Minibinder design against a Paracholeplasma NUDIX hydrolase

Target, NUDIX hydrolase: MTLFDIYNPKDPFEVQDLIYIKDAIKHYGDLLYERHYMMHFSASAMIFNKDFSKTLMIYHKLYDSWGWTGGHLDGNKDFKAVALKEAKEETGLENFKFLTEEPMSIEVLPVWFHVKKNQAISSHLHLNASYLLIADELDTLSVNEEETNGCKWIPIEEITSFVSEPEMMPIYEKLIKRGRDFEKNHTL

Starting minibinder: GESLYEYFERVNKGPRQQIIARKMQKNDQLVEAQMQKNGGTITEEEAKAIMKEVKKELAAALAQ

Predicted complex (target, then binder):
């Protein structure tokens, strides 16, 4: 059983992506926790400051774009824990609060053909769950030079100037809305 | 059977996702062509250059 068995899709993209993900789970099972197949699991986090005015993003060298944090499960079946681990490693922050215990989105994501450390990596799909994290924008950032060229708090209204992956923008926009809507419905 | 691109398009996530899948397929075709020119290999710089050009086309297609 995975989080995808209990996730309630919240838009038409998620309805379709969940069908694909459940079909993949039926056929491949625990192989999806490994990297070497045509598709596999990943976990991501979109990080906000306390008032949802800014998002913390990393610069992805491969895509020449600012974007969310995340990574492969590599045998770890806990998506939430992986999303947090990758957020800590990629930003250098230690203090995060999950907005919710459940994923805030799920999606099937394209991963484009690329070369890394002189190895060709075929195009494939990430079967992704994302979480929203809250961090303090006054905490000191650090970057992992091997994985990113930067880490930056970006004002939400400026995000379109920093993100150059056109396929990712709709996902970031919906997470901003979902995060802000959740806070409005759950704050005093 | 069904290719990665055929499955991605069939899930029918609307026109946006279908455009993304077609551009991903085009990128892979250009990579294959470059590898054939190189005798079976491709550099990181070549692969990134191909992706950069295809993503410009993707951005233009999504703006329509």
């Amino acid at each position: 059983m995975t989080l995808f068995d209990i996730y309630n899709p919240k838009d038409p993209f998620e309805v379709q992506d969940l069908i694909y993900i459940k079909d993949a789970i039926k056929h491949y099972g625990d192989l999806l926790y490994e990297r070497h197949y045509m598709m596999h699991f990943s976990a991501s986090a979109m990080i906000f400051n306390k008032d949802f005015s800014k998002t913390l993003m990393i610069y992805h060298k491969l895509y020449d774009s600012w974007g969310w944090t995340g990574g492969h499960l590599d045998g770890n079946k806990d998506f939430k824990a992986v999303a947090l681990k990758e957020a800590k490693e990629e930003t250098g922050l230690e203090n995060f609060k999950f907005l919710t215990e459940e994923p805030m989105s799920i999606e099937v994501l394209p991963v484009w053909f690329h070369v890394k450390k002189n190895q060709a990596i075929s195009s494939h799909l990430h079967l992704n769950a994302s979480y929203l994290l809250i961090a303090d924008e006054l905490d000191t950032l650090s970057v992992n030079e091997e994985e990113t060229n930067g880490c930056k708090w970006i004002p939400i209204e400026e995000i379109t100037s920093f993100v150059s992956e056109p396929e990712m923008m709709p996902i970031y926009e919906k997470l901003i809305k979902r995060g802000r809507d959740f806070e409005k419905n759950h704050t005093l | 059977g069904e290719s990665l691109y055929e499955y991605f398009e069939r899930v029918n996530k609307g026109p946006r996702q279908q455009i993304i899948a077609r551009k991903m397929q085009k990128n892979d075709q250009l990579v294959e062509a470059q590898m054939q020119k190189n005798g079976g290999t491709i550099t990181e710089e070549e692969a990134k250059a191909i992706m950069k050009e295809v993503k410009k086309e993707l951005a233009a297609a999504l703006a329509q």

Every structure and binding outcome described here was predicted by computation, not measured.

1. Glu44Leu + Leu62Gln changed helix 3 of the starting binder, the first reference. Glu44 had packed against target Val115, and Leu62 had grazed target Pro166. Predicted affinity decreased, and the changes were dropped. Leu44 kept its contact and Gln62 settled against Pro166, but binder Met51 and Lys55 lost their packing on target Leu62 and Tyr63, a possible reason for the decline.

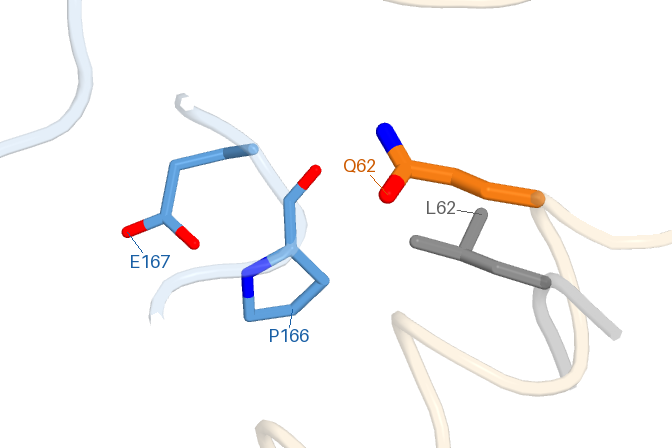
Leu62Gln near target Pro166 and Glu167, with the old side chain gray, the new one orange and target residues blue. Only one of the repeated predictions is pictured each time, with dashes for its possible hydrogen bonds; the text follows the consensus of the predictions, so the two can differ.

2. Arg16Met + Met24Glu + Asp28Asn altered helix 2. Arg16 had brushed target Pro166, Glu167 and Pro170, Met24 had rested on target Pro110 and Trp112, and Asp28 had hydrogen-bonded to target Ser123. Predicted affinity fell sharply. In a shifted pose, Met16 met Pro170, and both Glu24 and Asn28 bonded to Ser123, but binder positions 20 and 24 left Pro110. A carboxylate probably suited that nonpolar patch poorly.

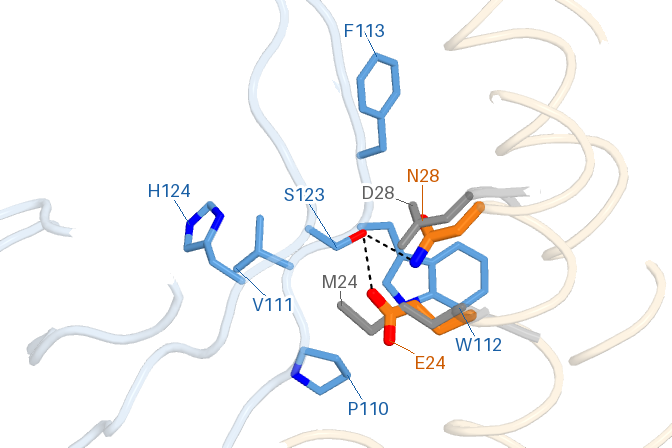
Met24Glu and Asp28Asn with target Pro110, Trp112 and Ser123.

3. Glu44Leu + Leu62Lys replaced the residues lying against target Val115 and just reaching target Pro166. Predicted affinity was much lower than the reference's. Both contacts persisted, while packing on target Leu62, Tyr63 and Pro110 was lost or rearranged. Only binder position 62 differed from design 1, so lysine appeared less suitable there than glutamine.

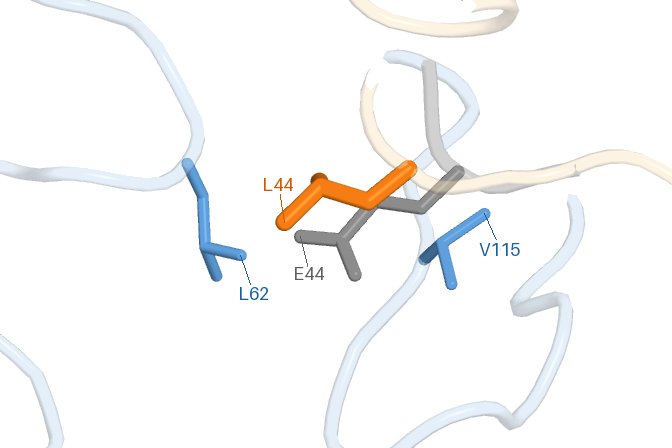
Glu44Leu with target Leu62 and Val115.

4. Val11Ala + Ile20Thr + Asp28Lys changed residues that had contacted target Tyr20, Pro110 and Ser123, respectively. The combination was predicted to impair binding severely. Ala11 still reached Tyr20, but Thr20 only skimmed the surface and Lys28 had no stable partner. Reduced nonpolar packing and the missing Ser123 hydrogen bond may both have contributed.

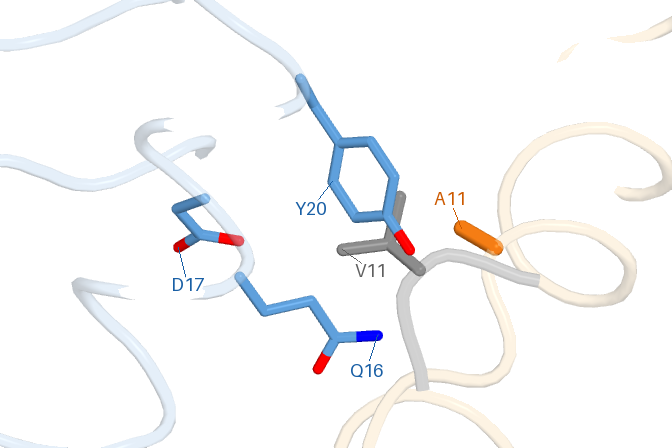
Val11Ala beside target Gln16, Asp17 and Tyr20.

5. Ser3Thr + Met51Arg + Lys55Leu came next. Ser3 had made no lasting contact. Met51 had packed against target Leu62, Tyr63 and Trp112, and Lys55 against the latter two, with salt bridges to target Glu165 and Glu167. Predicted affinity rose, and this design became the reference. Arg51 kept Trp112 and hydrogen-bonded to the target backbone at Leu62 and Phe113, Leu55 lay against target Trp112 and Pro166, and Thr3 grazed target Tyr37 and Met38. The backbone bonds and nonpolar packing plausibly outweighed the lost salt bridges, although no change was tested alone.

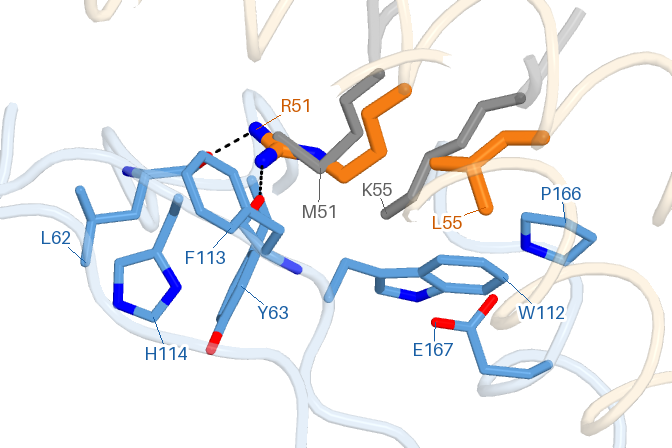
Met51Arg and Lys55Leu among target Leu62, Tyr63, Trp112, Phe113 and Pro166.

6. Tyr7Met + Glu44Trp replaced a ring lying on target Met38, Met39 and Leu125, and the glutamate on target Val115. Predicted affinity was lower than that of design 5. Met7 touched target Tyr20 and Met39, and Trp44 stayed on Val115. Methionine may have covered the hydrophobic patch less well, while the tryptophan found no additional partner.

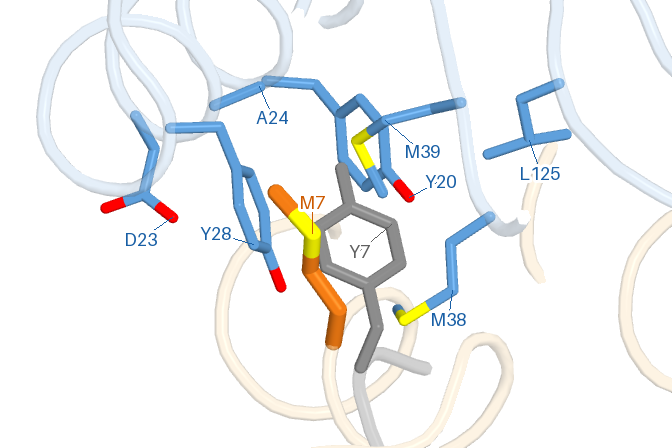
Tyr7Met with target Tyr20, Met38, Met39 and Leu125.

7. Gly14Leu + Ile42Ser changed two loops. The Gly14 backbone had hydrogen-bonded to target Tyr20, and Ile42 had leaned on target Phe113. Predicted affinity decreased greatly. Leu14 traded that bond for packing on target Phe13 and Gln16, and Ser42 merely brushed target Val115. Losing glycine's backbone freedom or isoleucine's cover of Phe113 could have been responsible.

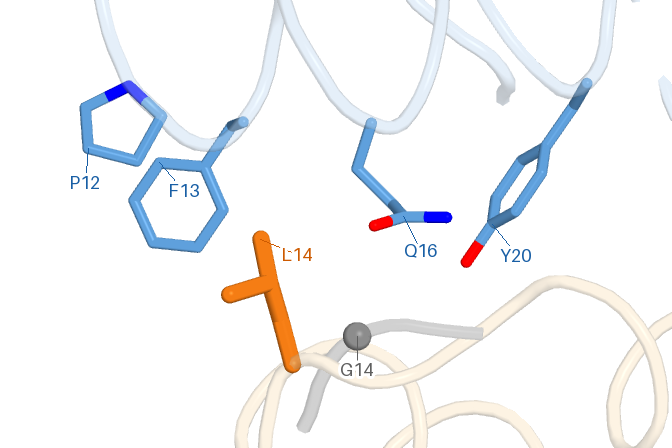
Gly14Leu near target Phe13, Gln16 and Tyr20.

8. Glu2Leu + Asp28Gln removed two acidic groups. Glu2 had hydrogen-bonded to target Tyr28 and, through its backbone, Tyr37; Asp28 had bonded to target Ser123. A large fall in predicted affinity followed. Leu2 hardly reached target Met38, and Gln28 only grazed target Phe113 and Ser123. The longer glutamine may have fitted the Ser123 site poorly, though its effect was not isolated.

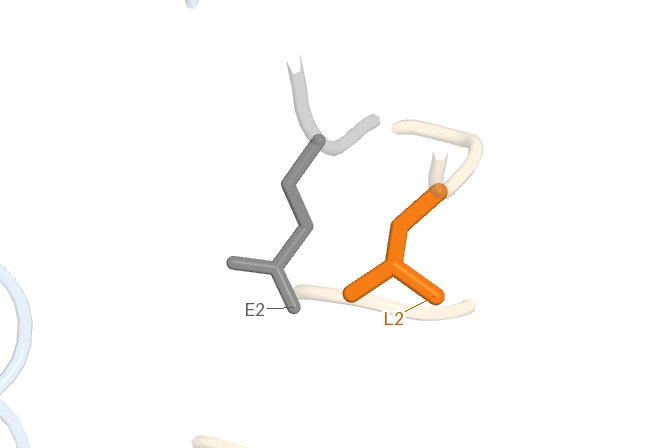
Glu2Leu, with the old binder laid onto the new pose and no target residue close enough to draw.

9. Gln17Lys + Ala59Ile was tried next. Gln17 had packed against target Tyr20 and hydrogen-bonded to target Asp17 and the Val108 backbone, and Ala59 had touched target Pro166. The pair was predicted to impair binding. Ile59 kept Pro166, whereas Lys17 held only a salt bridge to Asp17, which perhaps did not repay the loss of glutamine's broader contacts.

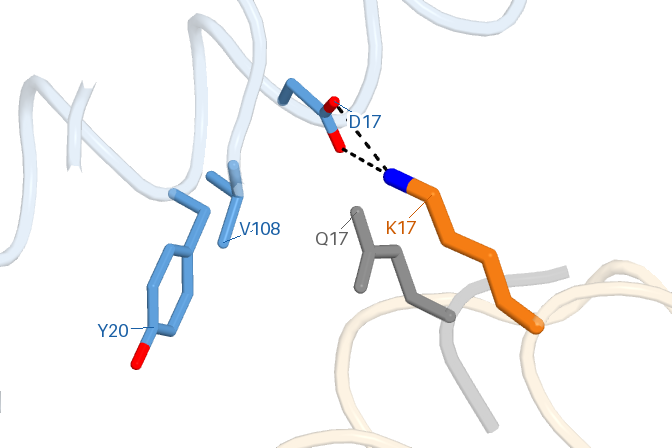
Gln17Lys with target Asp17, Tyr20 and Val108.

10. Val11Ala + Glu44Phe + Ala59Lys changed residues resting on target Tyr20, Val115 and Pro166, respectively. Predicted affinity fell steeply. Those contacts all survived, and Phe44 added target Leu62, so the local contacts did not explain the result. Elsewhere, binder Lys13 and Gly14 lost their backbone bonds to Tyr20, suggesting a disturbed loop.

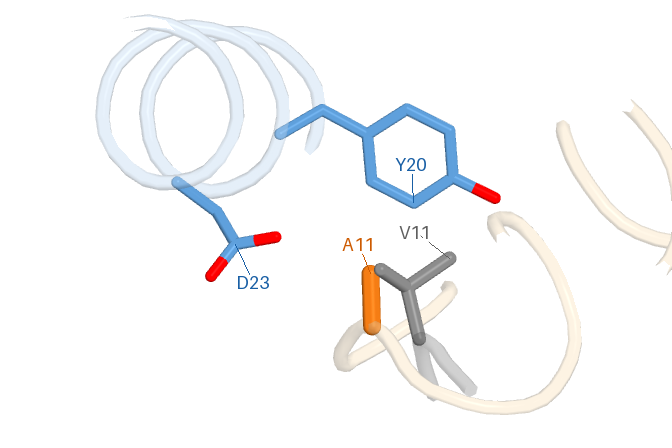
Val11Ala beside target Tyr20 and Asp23.

11. Gln17Tyr + Val54Phe introduced two aromatic rings. Gln17 had contacted target Asp17, Tyr20 and Val108, and Val54 had sat on target Trp112. Predicted affinity was far lower. Tyr17 kept the same partners but lacked the bond to the Val108 backbone. Phe54 stayed on Trp112 while binder Leu58 lost it, possibly crowded out by the larger ring.

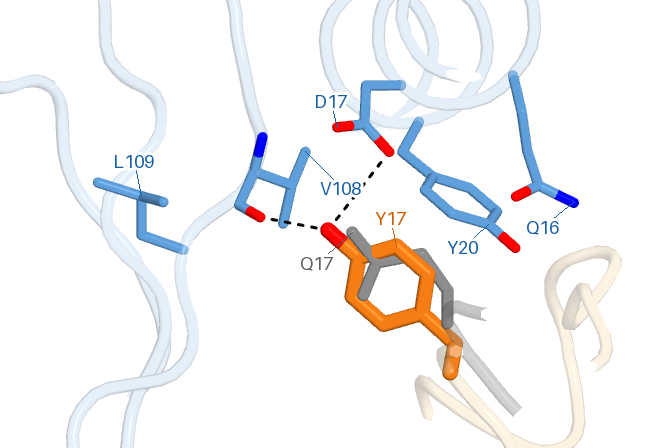
Gln17Tyr with target Asp17, Tyr20 and Val108.

12. Glu2Ile + Leu4Phe + Arg16Ala followed. Glu2 had bonded to target Tyr28 and Tyr37, Leu4 had packed against target Met38 and Leu125, and Arg16 had lain on target Phe13 with a salt bridge to target Asp17. Predicted affinity decreased markedly. Ile2 and Ala16 had no stable contacts, and Phe4 sat on target Ser123, His124 and Leu125. Binder Tyr7 also left Met38 and Leu125, so altered helix 1 packing may have compounded the loss of the arginine.

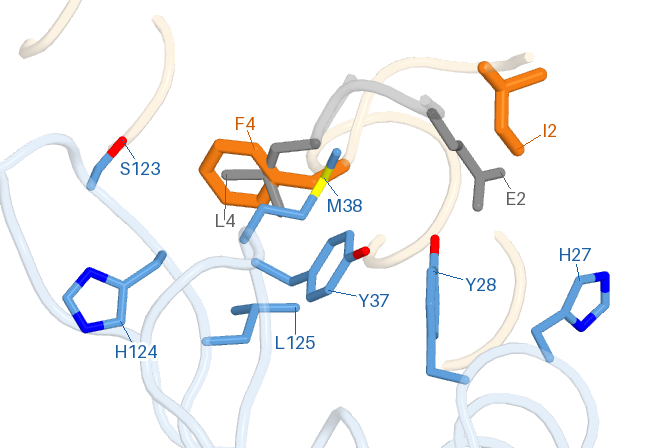
Leu4Phe and Glu2Ile with target Tyr28, Tyr37, Met38, His124 and Leu125.

13. Arg10Asn + Val31Ile replaced an arginine that had formed a salt bridge with target Asp23 and touched target His27, and a valine on target Phe113. Predicted affinity fell. Ile31 preserved the Phe113 contact, but the shorter, neutral Asn10 found no steady partner. The missing salt bridge was one possible cause.

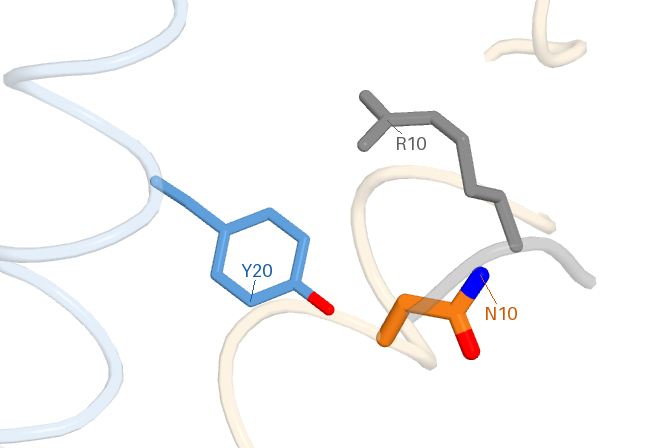
Arg10Asn near target Tyr20, with the old binder laid onto the new pose.

14. Lys13Tyr + Met24Ser changed the first loop and helix 2. Lys13 had held target Tyr20 by packing and a backbone bond, and Met24 had spanned target Pro110, Trp112 and Leu125. These changes were predicted to impair binding strongly. Tyr13 packed against target Phe13 and Gln16 and bonded to target Asp17, but Ser24 scarcely reached Trp112. As in design 2, a polar residue at position 24 probably sacrificed useful hydrophobic contact.

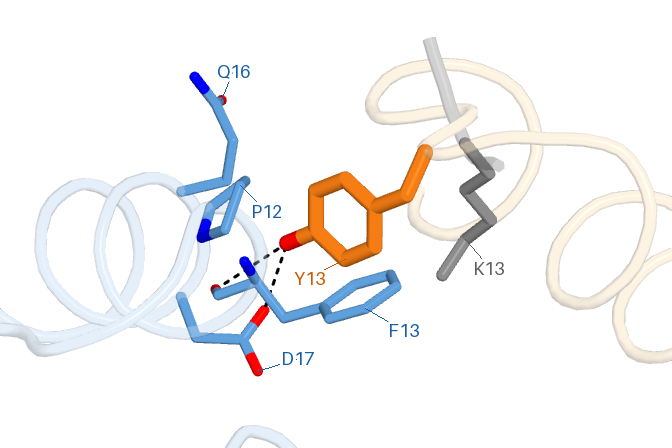
Lys13Tyr near target Phe13, Gln16 and Asp17, with the old binder laid onto the new pose.

15. Asn12His + Ala21Met also changed the first loop and helix 2. The Asn12 backbone had bonded to target Gln16 and Tyr20, and Ala21 had made no lasting contact. Predicted affinity increased, and this design replaced design 5 as the reference. His12 packed against Gln16 and Tyr20 and bonded to target Asp17, while Met21 reached target Leu125. Binder Tyr5 gained a bond to target Ser123. Either new side chain could have helped by filling out the interface, and the bonds from binder Glu2, lost here, appeared dispensable.

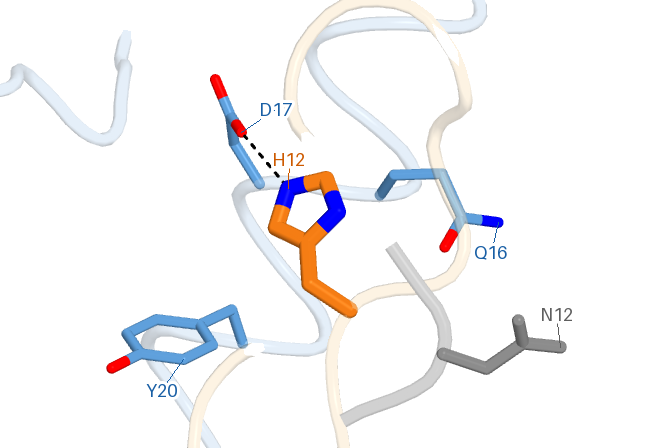
Asn12His near target Gln16, Asp17 and Tyr20, with the old binder laid onto the new pose.

16. Tyr5Leu + Phe8Tyr + Val11Asn altered helix 1. Tyr5 had bonded to target Ser123, Phe8 had bridged target Tyr20 and Leu125, and Val11 had touched target Tyr20 and Asp23. Predicted affinity was much lower than that of design 15. Leu5 had no stable partner, Tyr8 kept only Tyr20, and Asn11 bonded to Asp23 but left Tyr20. Added polarity at positions 8 and 11 likely weakened the helix's nonpolar face.

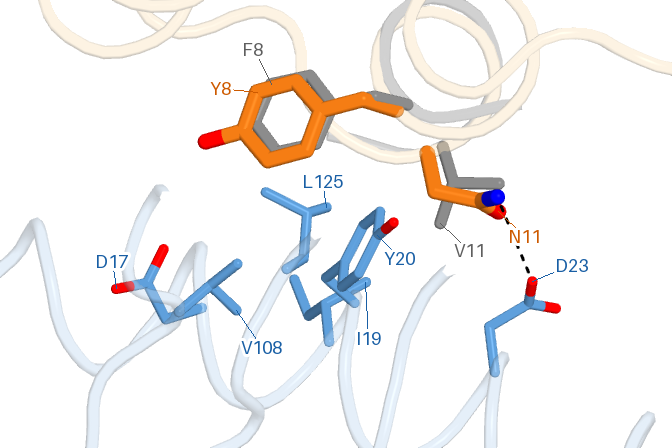
Phe8Tyr and Val11Asn with target Tyr20, Asp23 and Leu125.

17. Phe8Ser + Asp28Asn + Leu62Glu replaced the ring on target Tyr20 and Leu125, the acid bonded to target Ser123, and the leucine on target Pro166. Predicted affinity fell substantially. Ser8 hydrogen-bonded to Tyr20, Asn28 retained Ser123, and Glu62 only grazed Pro166. Binder His12 also lost its contacts. A hydroxyl bond was probably a poor exchange for aromatic packing.

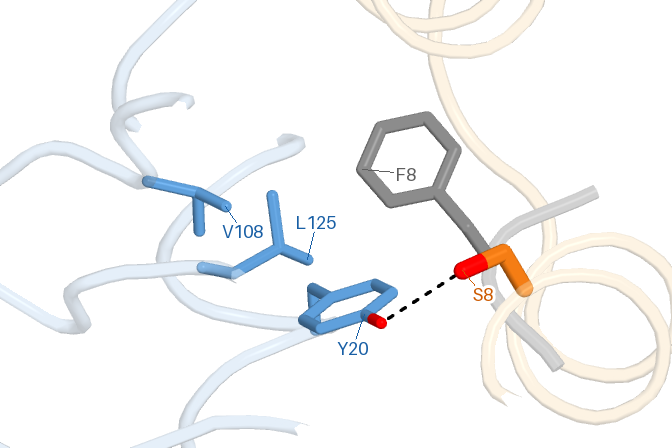
Phe8Ser with target Tyr20, Val108 and Leu125.

18. Asn27Asp + Leu58Asn changed two residues lying on target Trp112, with Leu58 also touching target Pro166. Predicted affinity decreased sharply. Asp27 remained on Trp112, but Asn58 held neither partner, and binder His12 lost target Gln16 and Asp17. Removing a leucine from this nonpolar surface and adding a charge beside it may both have been costly.

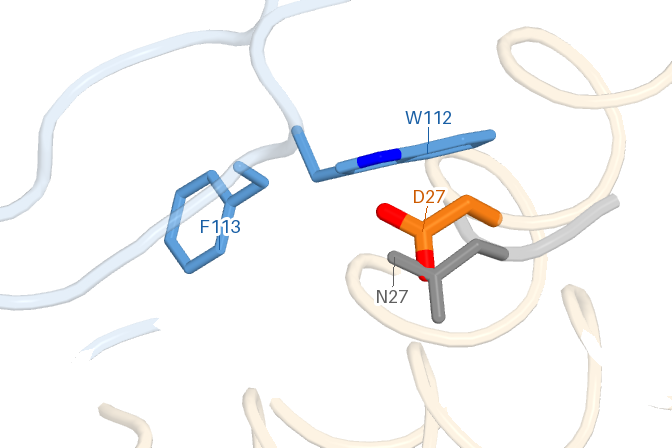
Asn27Asp beside target Trp112 and Phe113.

Design 15 was the best overall, carrying Ser3Thr + Asn12His + Ala21Met + Met51Arg + Lys55Leu. Its predicted affinity was much higher than the starting binder's.

Final sequence: GETLYEYFERVHKGPRQQIIMRKMQKNDQLVEAQMQKNGGTITEEEAKAIRKEVLKELAAALAQ

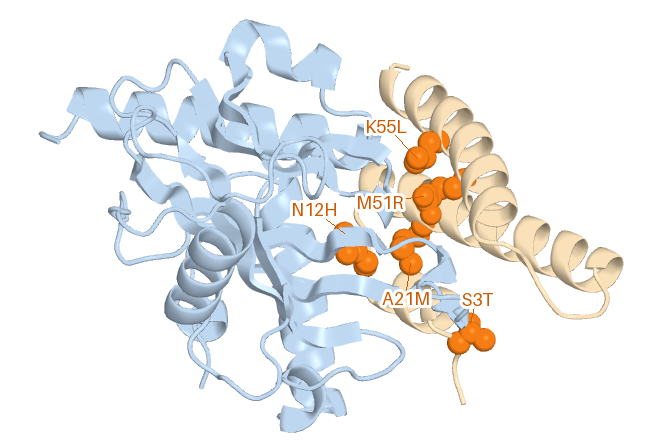
The final complex, with the target pale blue, the binder pale orange and side chains that differ from the start as orange spheres.

Since changes came in groups, preferences at single positions remained inferences. The predictions favored nonpolar cover of target Pro110, Trp112, Phe113 and Pro166, supplied by binder Ile20, Met24, Val31, Ile42, Val54, Leu55 and Leu58. They also favored hydrophobic or aromatic residues over target Tyr20, Met38 and Leu125, supplied by binder Leu4, Tyr7, Phe8, Val11 and Met21. The preferred polar residues had specific partners: binder Arg51 with the target backbone at Leu62 and Phe113, His12 with target Asp17, and Asp28 with target Ser123.

The predictions disfavored designs with polar replacements at binder positions 8, 20, 24, 42 or 58, any tested substitute for Val11 or Asp28, hydrophobic replacements for Glu44, or aromatic rings at 17 and 54 together. New contacts often failed to compensate when established packing was lost.